Biochemist: The target is 6-carboxy-5,6,7,8-tetrahydropterin synthase from Planctomycetota, with this sequence: MSSAPDPAPFSLEVEVEFAAAHAIVLMGERERLHGHNWRVVVSVAGDRLDGEELLCDFHAIERMLGAIVAPFRDGNLNETAPFDRVNPTAEAVARYIGAELAAALIRTTPTVHLEWVRVTEAPRCTAVVRLARAQRQQP

The starting binder is a nanobody, numbered sequentially along its chain: EVQLQASGGGLVQAGGSLRLSCAASRSISSLLRMGWYRQAPGKQRELVASIHVYGKTKYPDSVKGRFAISRDNAENTVYLQMNSLKPEDTAVYYCNTIGEDFRAFWGQGTQVTVSS

Structure prediction before any mutation:
Amino acid sequence: MSSAPDPAPFSLEVEVEFAAAHAIVLMGERERLHGHNWRVVVSVAGDRLDGEELLCDFHAIERMLGAIVAPFRDGNLNETAPFDRVNPTAEAVARYIGAELAAALIRTTPTVHLEWVRVTEAPRCTAVVRLARAQRQQP
Amino acid sequence: EVQLQASGGGLVQAGGSLRLSCAASRSISSLLRMGWYRQAPGKQRELVASIHVYGKTKYPDSVKGRFAISRDNAENTVYLQMNSLKPEDTAVYYCNTIGEDFRAFWGQGTQVTVSS
Repeated sequence: MSSAPDPAPFSLEVEVEFAAAHAIVLMGERERLHGHNWRVVVSVAGDRLDGEELLCDFHAIERMLGAIVAPFRDGNLNETAPFDRVNPTAEAVARYIGAELAAALIRTTPTVHLEWVRVTEAPRCTAVVRLARAQRQQP
Repeated sequence: EVQLQASGGGLVQAGGSLRLSCAASRSISSLLRMGWYRQAPGKQRELVASIHVYGKTKYPDSVKGRFAISRDNAENTVYLQMNSLKPEDTAVYYCNTIGEDFRAFWGQGTQVTVSS
């Protein structure tokens, strides 16, 4: 029996961008520090519209996402927590942003849930973290 | 699905300490974020501590320096150490988790009462 929810009928995508440099460790070697214009897209989903036919206040989501990425803006990820201790790959950045946004939604917008986070560090180079499907039993 | 059991609440005098525990039904090493929230009567639930899988912790100013969140992966448990307790810390305390699927799960609350 699957515990994964069926896809919600409504979703909204919200995007922010920020400039930041990073250097990742690849095959045991740290690459040269370089910069990107990072693009972050998140999808929030839900089952119901409110009395004004809105899924949620997407400006609030935009503000939350902006606040989450603000410490990274115009900086060096390798010097900014948690990436001063964690390899700042696009995948890791997406996981971090997703966890922070999911927690913020609990307080502010409990009628929606986060479906996925997409992080693009260079044109055509995108990492996606998405809702995992429930595995078949057995716990 | 993650089941969470919060415990460790009780009555304590102002200035005292308590340690809350949140035991998870599965490995907490697979969870992206764990947190403690509190809700006093007539107030909205507020975050008091969180810990991210990458180790970053966050606290609101009202508890910073007095509360400390920690995790024990071997025991599948997250703790909230509360020191220098004040009457305004009186509330029901809840733990929650965010999994890698971004889903949130909540434990039942545990009452903390701080008398002067």

Structural biologist: All the structures and binding effects we discuss are predicted by computer, not measured.

Biochemist: What does Ile98Phe, in the binder's CDR3, do?

Structural biologist: The variant ranks lower than the start. Ile98 rests against target Ala102, on a helix. An aromatic ring may be too bulky there, but the variant has no reliable pose to confirm that.

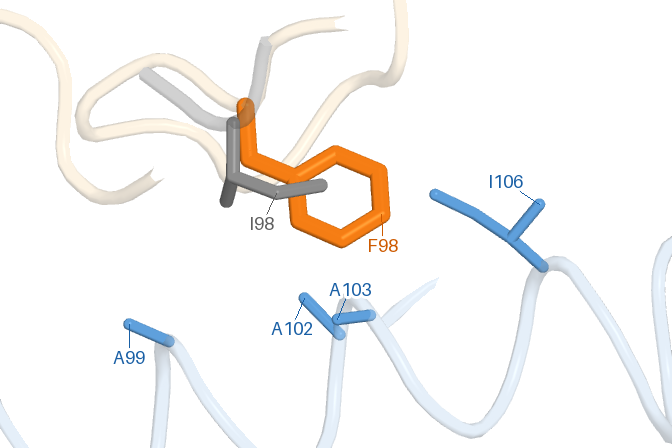
Ile98Phe overlaid on the earlier pose, with the old side chain gray, the new one orange, and target Ala99, Ala102, Ala103 and Ile106 blue. Here and below, any dashes link polar atoms that lie close in one sampled model; the text goes by what most predictions agree on, which may be fewer bonds.

Biochemist: What about Tyr54Gln in CDR2 with Phe102Tyr in CDR3?

Structural biologist: The pair is predicted to impair binding. Tyr54 nestles among target Pro82, Phe83, Val86, Ala92 and Tyr96 and hydrogen-bonds to Arg95, while Phe102 covers target Gly98, Ala102, Leu114, Trp116, Val117 and Val129. Both swaps add polarity at largely hydrophobic sites, but the new pose is uncertain and I cannot separate their effects.

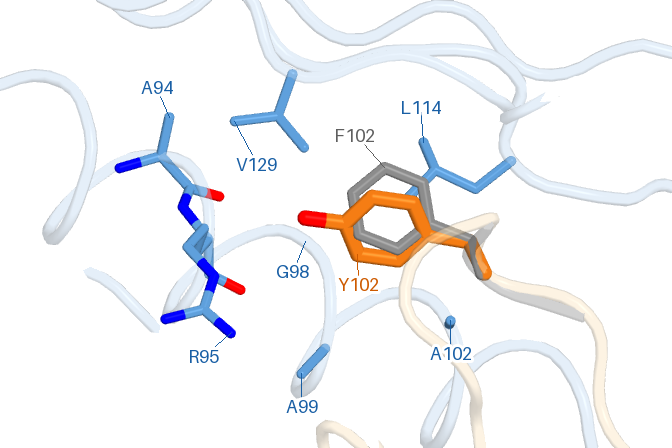
Phe102Tyr overlaid on the earlier pose, near target Gly98, Ala102, Leu114 and Val129.

Biochemist: And Phe102Leu alone?

Structural biologist: It ranks worse, and the binder cannot be placed with confidence. Leucine is still hydrophobic, so I infer that this patch, where the target's helix meets its strands, prefers the size and flat face of a ring.

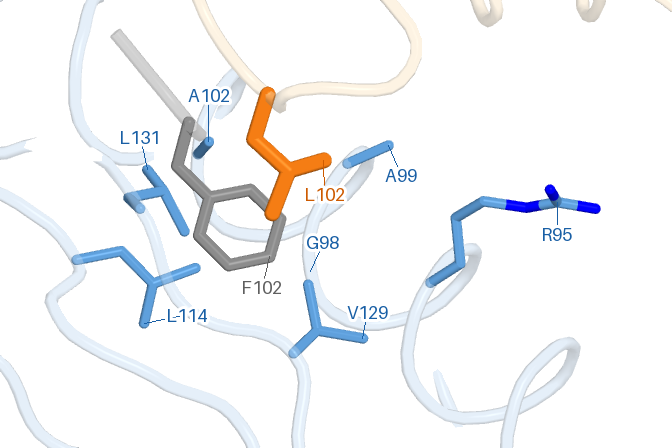
Phe102Leu among target Gly98, Ala102, Leu114, Val129 and Leu131.

Biochemist: How do Ile98Glu and Asp101Thr fare together in CDR3?

Structural biologist: The modelled interface deteriorates. Ile98 meets target Ala102, and Asp101 lies against target Leu131 and Ala132; their replacements' contacts are unresolved. Burying a carboxylate against a nonpolar helix face could be costly, though the threonine may also contribute.

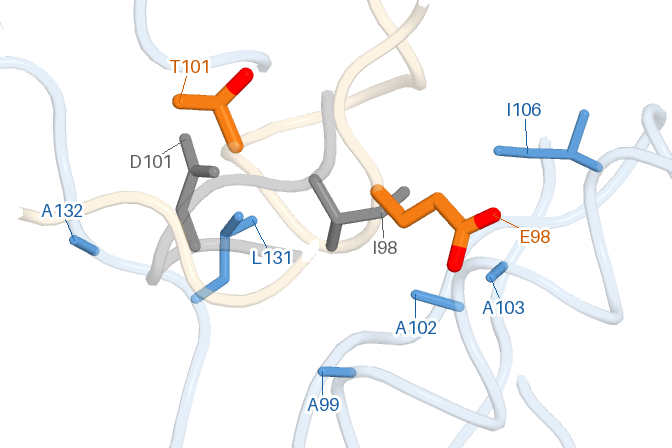
Ile98Glu and Asp101Thr overlaid on the earlier pose, with target Ala102, Ile106, Leu131 and Ala132.

Biochemist: What happens with His52Phe in CDR2?

Structural biologist: It ranks far higher and becomes the best design so far. Histidine touches target Tyr96 and Ala99; phenylalanine keeps both and reaches Glu100 and Ala103 on the same helix. Binder Val53 also gains target Arg95 and Tyr96, and binder Ile98 gains target Ile106. The larger, less polar ring probably seats the binder more snugly, outweighing a lost salt bridge between binder Arg33 and target Glu100.

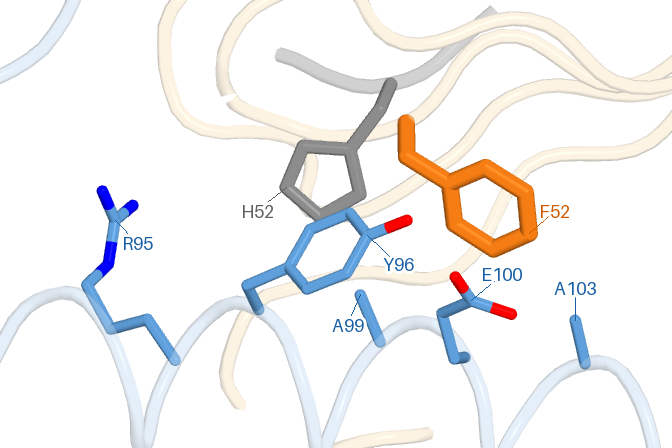
His52Phe beside target Tyr96, Ala99, Glu100 and Ala103.

Biochemist: On that background, what do Gly99Asp and Asp101Ala do in CDR3?

Structural biologist: The modelled interface improves, and both swaps are carried forward. Binder position 99 has no persistent target contact before or after, and Ala101 touches target Leu131 as the aspartate does. Binder Glu100 even loses its salt bridge to target Arg95. The contacts don't explain the gain, and neither swap can be singled out.

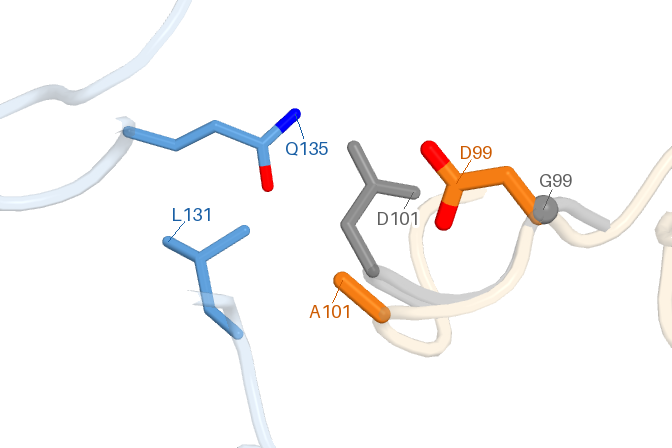
Gly99Asp and Asp101Ala with target Leu131 and Gln135.

Biochemist: What about Phe52Tyr?

Structural biologist: It is predicted to impair binding severely. Phe52 lies along target Tyr96, Ala99, Glu100 and Ala103, whereas tyrosine gives no dependable pose. The added hydroxyl may lack room or a hydrogen-bond partner. Along with the histidine result, that suggests a preference for a wholly nonpolar ring.

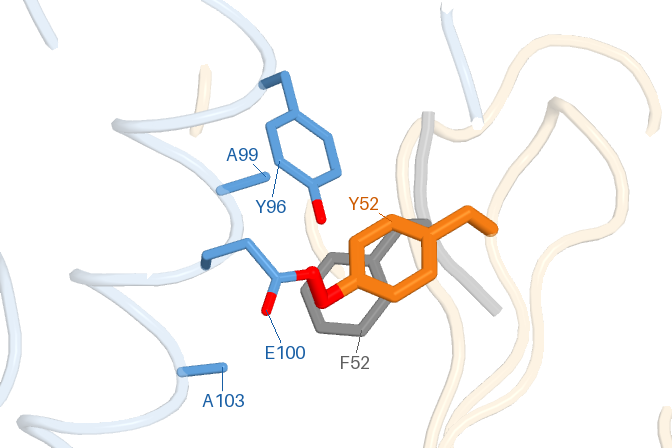
Phe52Tyr near target Tyr96, Ala99, Glu100 and Ala103.

Biochemist: And Ser30Thr, in CDR1?

Structural biologist: The ranking is essentially unchanged, so serine stays. Either residue only grazes target Arg95, and an extra methyl group at the rim presumably has little to engage.

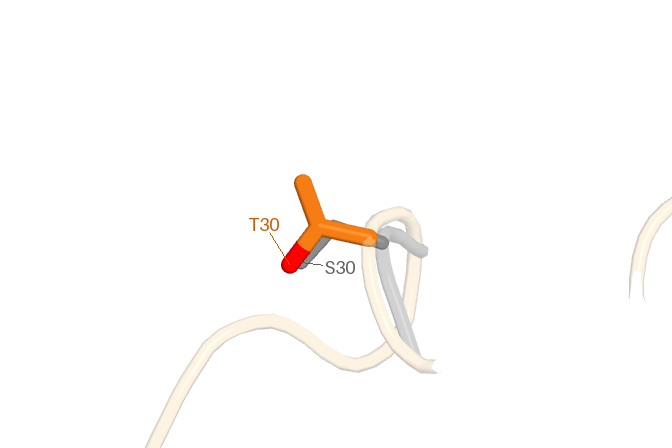
Ser30Thr, with no target residue near enough to draw.

Biochemist: How does Leu32Ile, in the same loop, fare?

Structural biologist: It ranks far worse. Leu32 sits against target Ala99, and with isoleucine the binder's placement becomes uncertain. The two are equal in size, so shape is the likely issue: branching next to the backbone may fit poorly against the helix or disturb the loop.

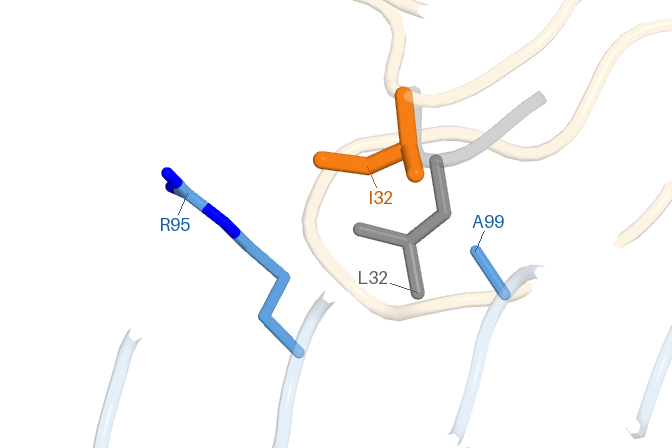
Leu32Ile beside target Arg95 and Ala99.

Biochemist: What does Tyr54Gly do?

Structural biologist: The modelled interface deteriorates sharply, leaving no trustworthy pose. Glycine has no side chain to fill the space between the target's Pro82 loop and Tyr96 helix, so the tyrosine's packing presumably goes, along with its hydrogen bond to target Arg95.

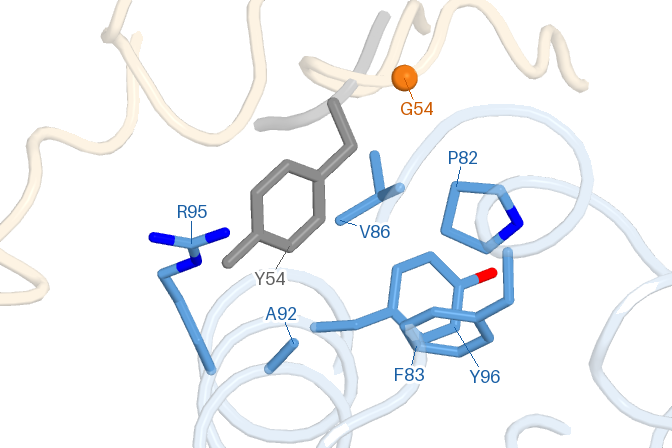
Tyr54Gly among target Pro82, Phe83, Val86, Ala92, Arg95 and Tyr96.

Biochemist: Suppose the hydroxyl changes places, with Phe52Tyr and Tyr54Phe?

Structural biologist: That variant ranks far lower, and its contacts cannot be read reliably. Phe54 might forfeit the hydrogen bond to target Arg95, but Phe52Tyr alone already causes a large drop, so this says little about the hydroxyl of Tyr54.

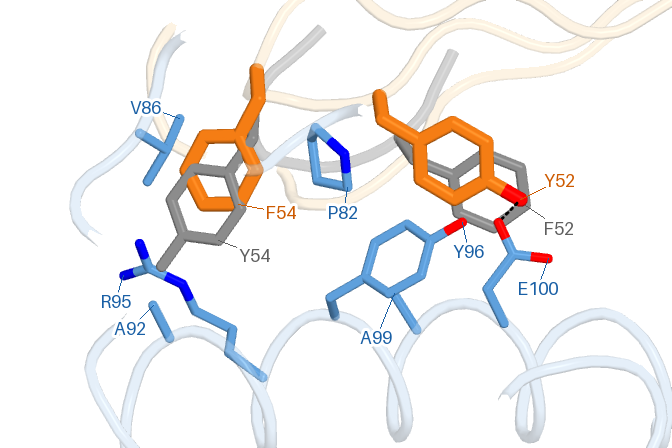
Phe52Tyr and Tyr54Phe with target Pro82, Val86, Arg95, Tyr96 and Ala99.

Biochemist: What about Arg33Tyr in CDR1?

Structural biologist: It is predicted to improve binding and joins the best design so far. Arg33, already without its salt bridge, leans on target Ala103, and tyrosine does likewise. Elsewhere, binder Leu47, Phe102 and Arg103 pick up target Arg107, Arg130 and Leu131, respectively. A neutral ring plausibly suits this nonpolar spot better than an unpaired charge.

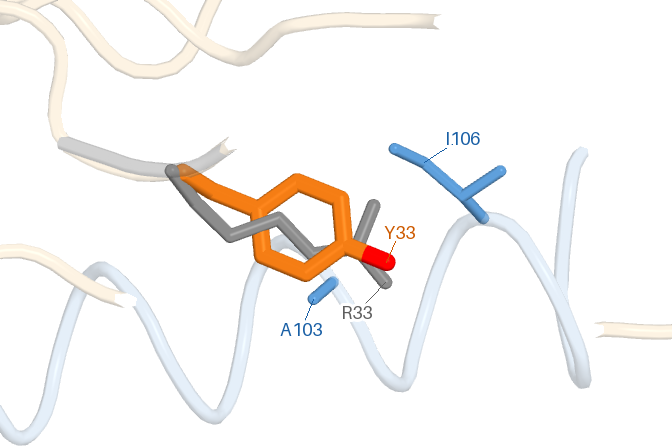
Arg33Tyr beside target Ala103 and Ile106.

Biochemist: How do two charge reversals fare, Lys56Asp in CDR2 and Glu100Lys in CDR3?

Structural biologist: Together they rank worse. Lys56 lies against target Tyr96, whereas Asp56 brings a negative charge close to the target's Glu100. Binder Phe52 and Val53 lose target Tyr96, and Val53 also loses target Arg95. Binder position 100 only brushes target Val129 and Arg130 either way. Repulsion at 56 seems the likelier cause, though it isn't isolated.

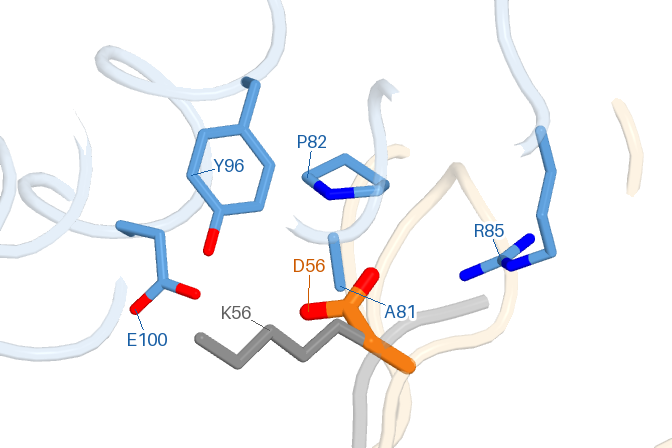
Lys56Asp near target Pro82, Arg85, Tyr96 and Glu100.

Biochemist: And Tyr54Ser?

Structural biologist: This ranks far lower. In the best design so far, Tyr54 has its earlier contacts plus a backbone hydrogen bond to target Arg85. Serine yields no well-defined pose; it offers a hydroxyl, but probably lacks the reach and surface to replace the ring.

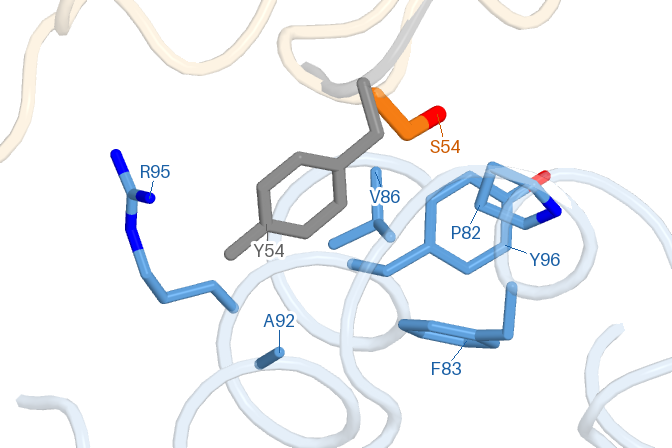
Tyr54Ser overlaid on the earlier pose, among target Pro82, Phe83, Val86, Arg95 and Tyr96.

Biochemist: What happens with Val53Leu and Tyr54Gly together?

Structural biologist: The modelled interface deteriorates. Leu53 keeps target Arg95 but loses Tyr96, and Gly54 merely skims target Arg85 and Val86. Binder Lys56 gains a hydrogen bond to target Tyr96 and a salt bridge to target Glu100, while binder Phe102 loses target Arg130. The new polar contacts apparently cannot repay the missing packing. The drop is milder than for Tyr54Gly alone, but the background now includes Tyr33, so I can't credit the leucine.

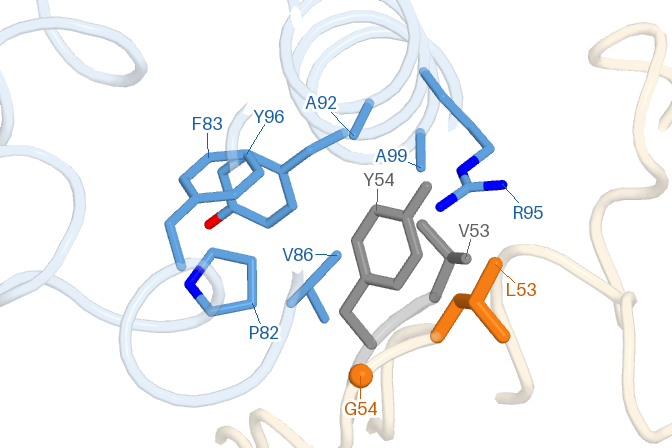
Val53Leu and Tyr54Gly with target Pro82, Val86, Arg95, Tyr96 and Ala99.

Biochemist: What about Tyr33Ser with Tyr54Arg?

Structural biologist: They are predicted to impair binding greatly. One ring leaves target Ala103, the other leaves the site around target Phe83 and Tyr96, and no convincing pose emerges. Serine may be too small and arginine ill-suited beside target Arg95, but their shares are unknown.

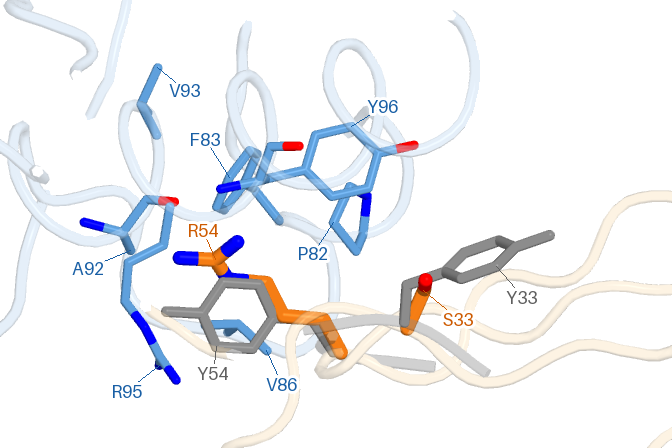
Tyr33Ser and Tyr54Arg overlaid on the earlier pose, with target Phe83, Val86, Arg95 and Tyr96.

Biochemist: How does Phe102Tyr do by itself?

Structural biologist: It ranks about the same, and phenylalanine stays. Tyrosine retains target Gly98, Leu114 and Glu115 but loses Ala102, Trp116, Val117, Val129 and Arg130, and binder Arg103 loses target Leu131. The contacts don't explain why this costs so little, although keeping a ring may help. The result also points to Tyr54Gln as the problem in the earlier pair, albeit on a different background.

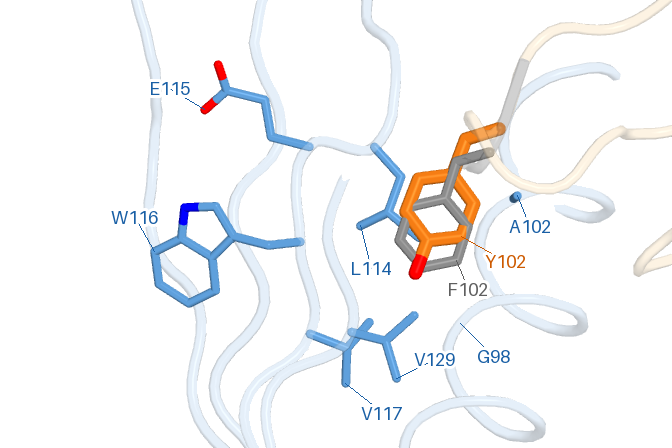
Phe102Tyr among target Gly98, Leu114, Glu115, Trp116 and Val129.

Biochemist: And Leu32Ile with Tyr54Leu?

Structural biologist: The variant ranks far worse, with its placement unresolved. It alters both the contact with target Ala99 and the aromatic packing around target Tyr96. Since Leu32Ile alone causes a large drop, I can't judge leucine at 54 separately.

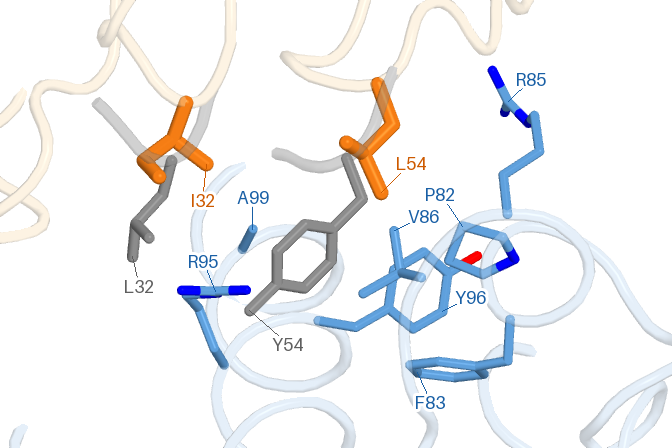
Leu32Ile and Tyr54Leu with target Pro82, Phe83, Arg95, Tyr96 and Ala99.

Biochemist: Which design is best overall?

Structural biologist: The one carrying Arg33Tyr, His52Phe, Gly99Asp and Asp101Ala. It ranks far better than the start, and its interface is predicted with confidence. Its sequence is: EVQLQASGGGLVQAGGSLRLSCAASRSISSLLYMGWYRQAPGKQRELVASIFVYGKTKYPDSVKGRFAISRDNAENTVYLQMNSLKPEDTAVYYCNTIDEAFRAFWGQGTQVTVSS

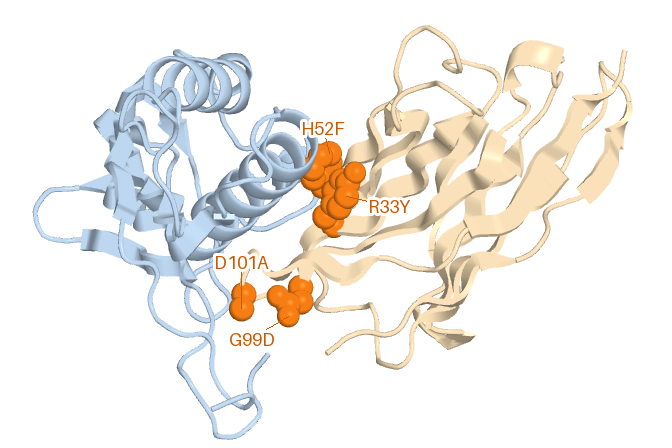
The whole final complex, with the target pale blue, the binder pale orange and the side chains that differ from the start as orange spheres.

Biochemist: So what does this target want from a binder?

Structural biologist: The predictions favor hydrophobic packing along the target helix from Ala92 to Arg107, with an aromatic ring on each flank. On the helix, they favor binder Phe52, the largest single gain, along with leucine at 32, tyrosine at 33 and isoleucine at 98. On one flank, binder Tyr54 combines packing with hydrogen bonds, and every variant replacing it ranks lower. On the other, binder position 102 takes phenylalanine or tyrosine against the target's strands.

Binder Lys58 pairs with target Glu100, and framework Tyr37, Leu47 and Trp106 cover target Ile106 and Arg107, though no swap tests those contacts. Binder Asp99 and Ala101 are favored as a pair, while position 30 tolerates serine or threonine.

The predictions argue against a polar ring at binder position 52, a small residue at 54, isoleucine at 32, phenylalanine at 98 and leucine at 102. More tentatively, since the evidence comes from paired swaps, they favor keeping negative charge away from binder positions 56 and 98.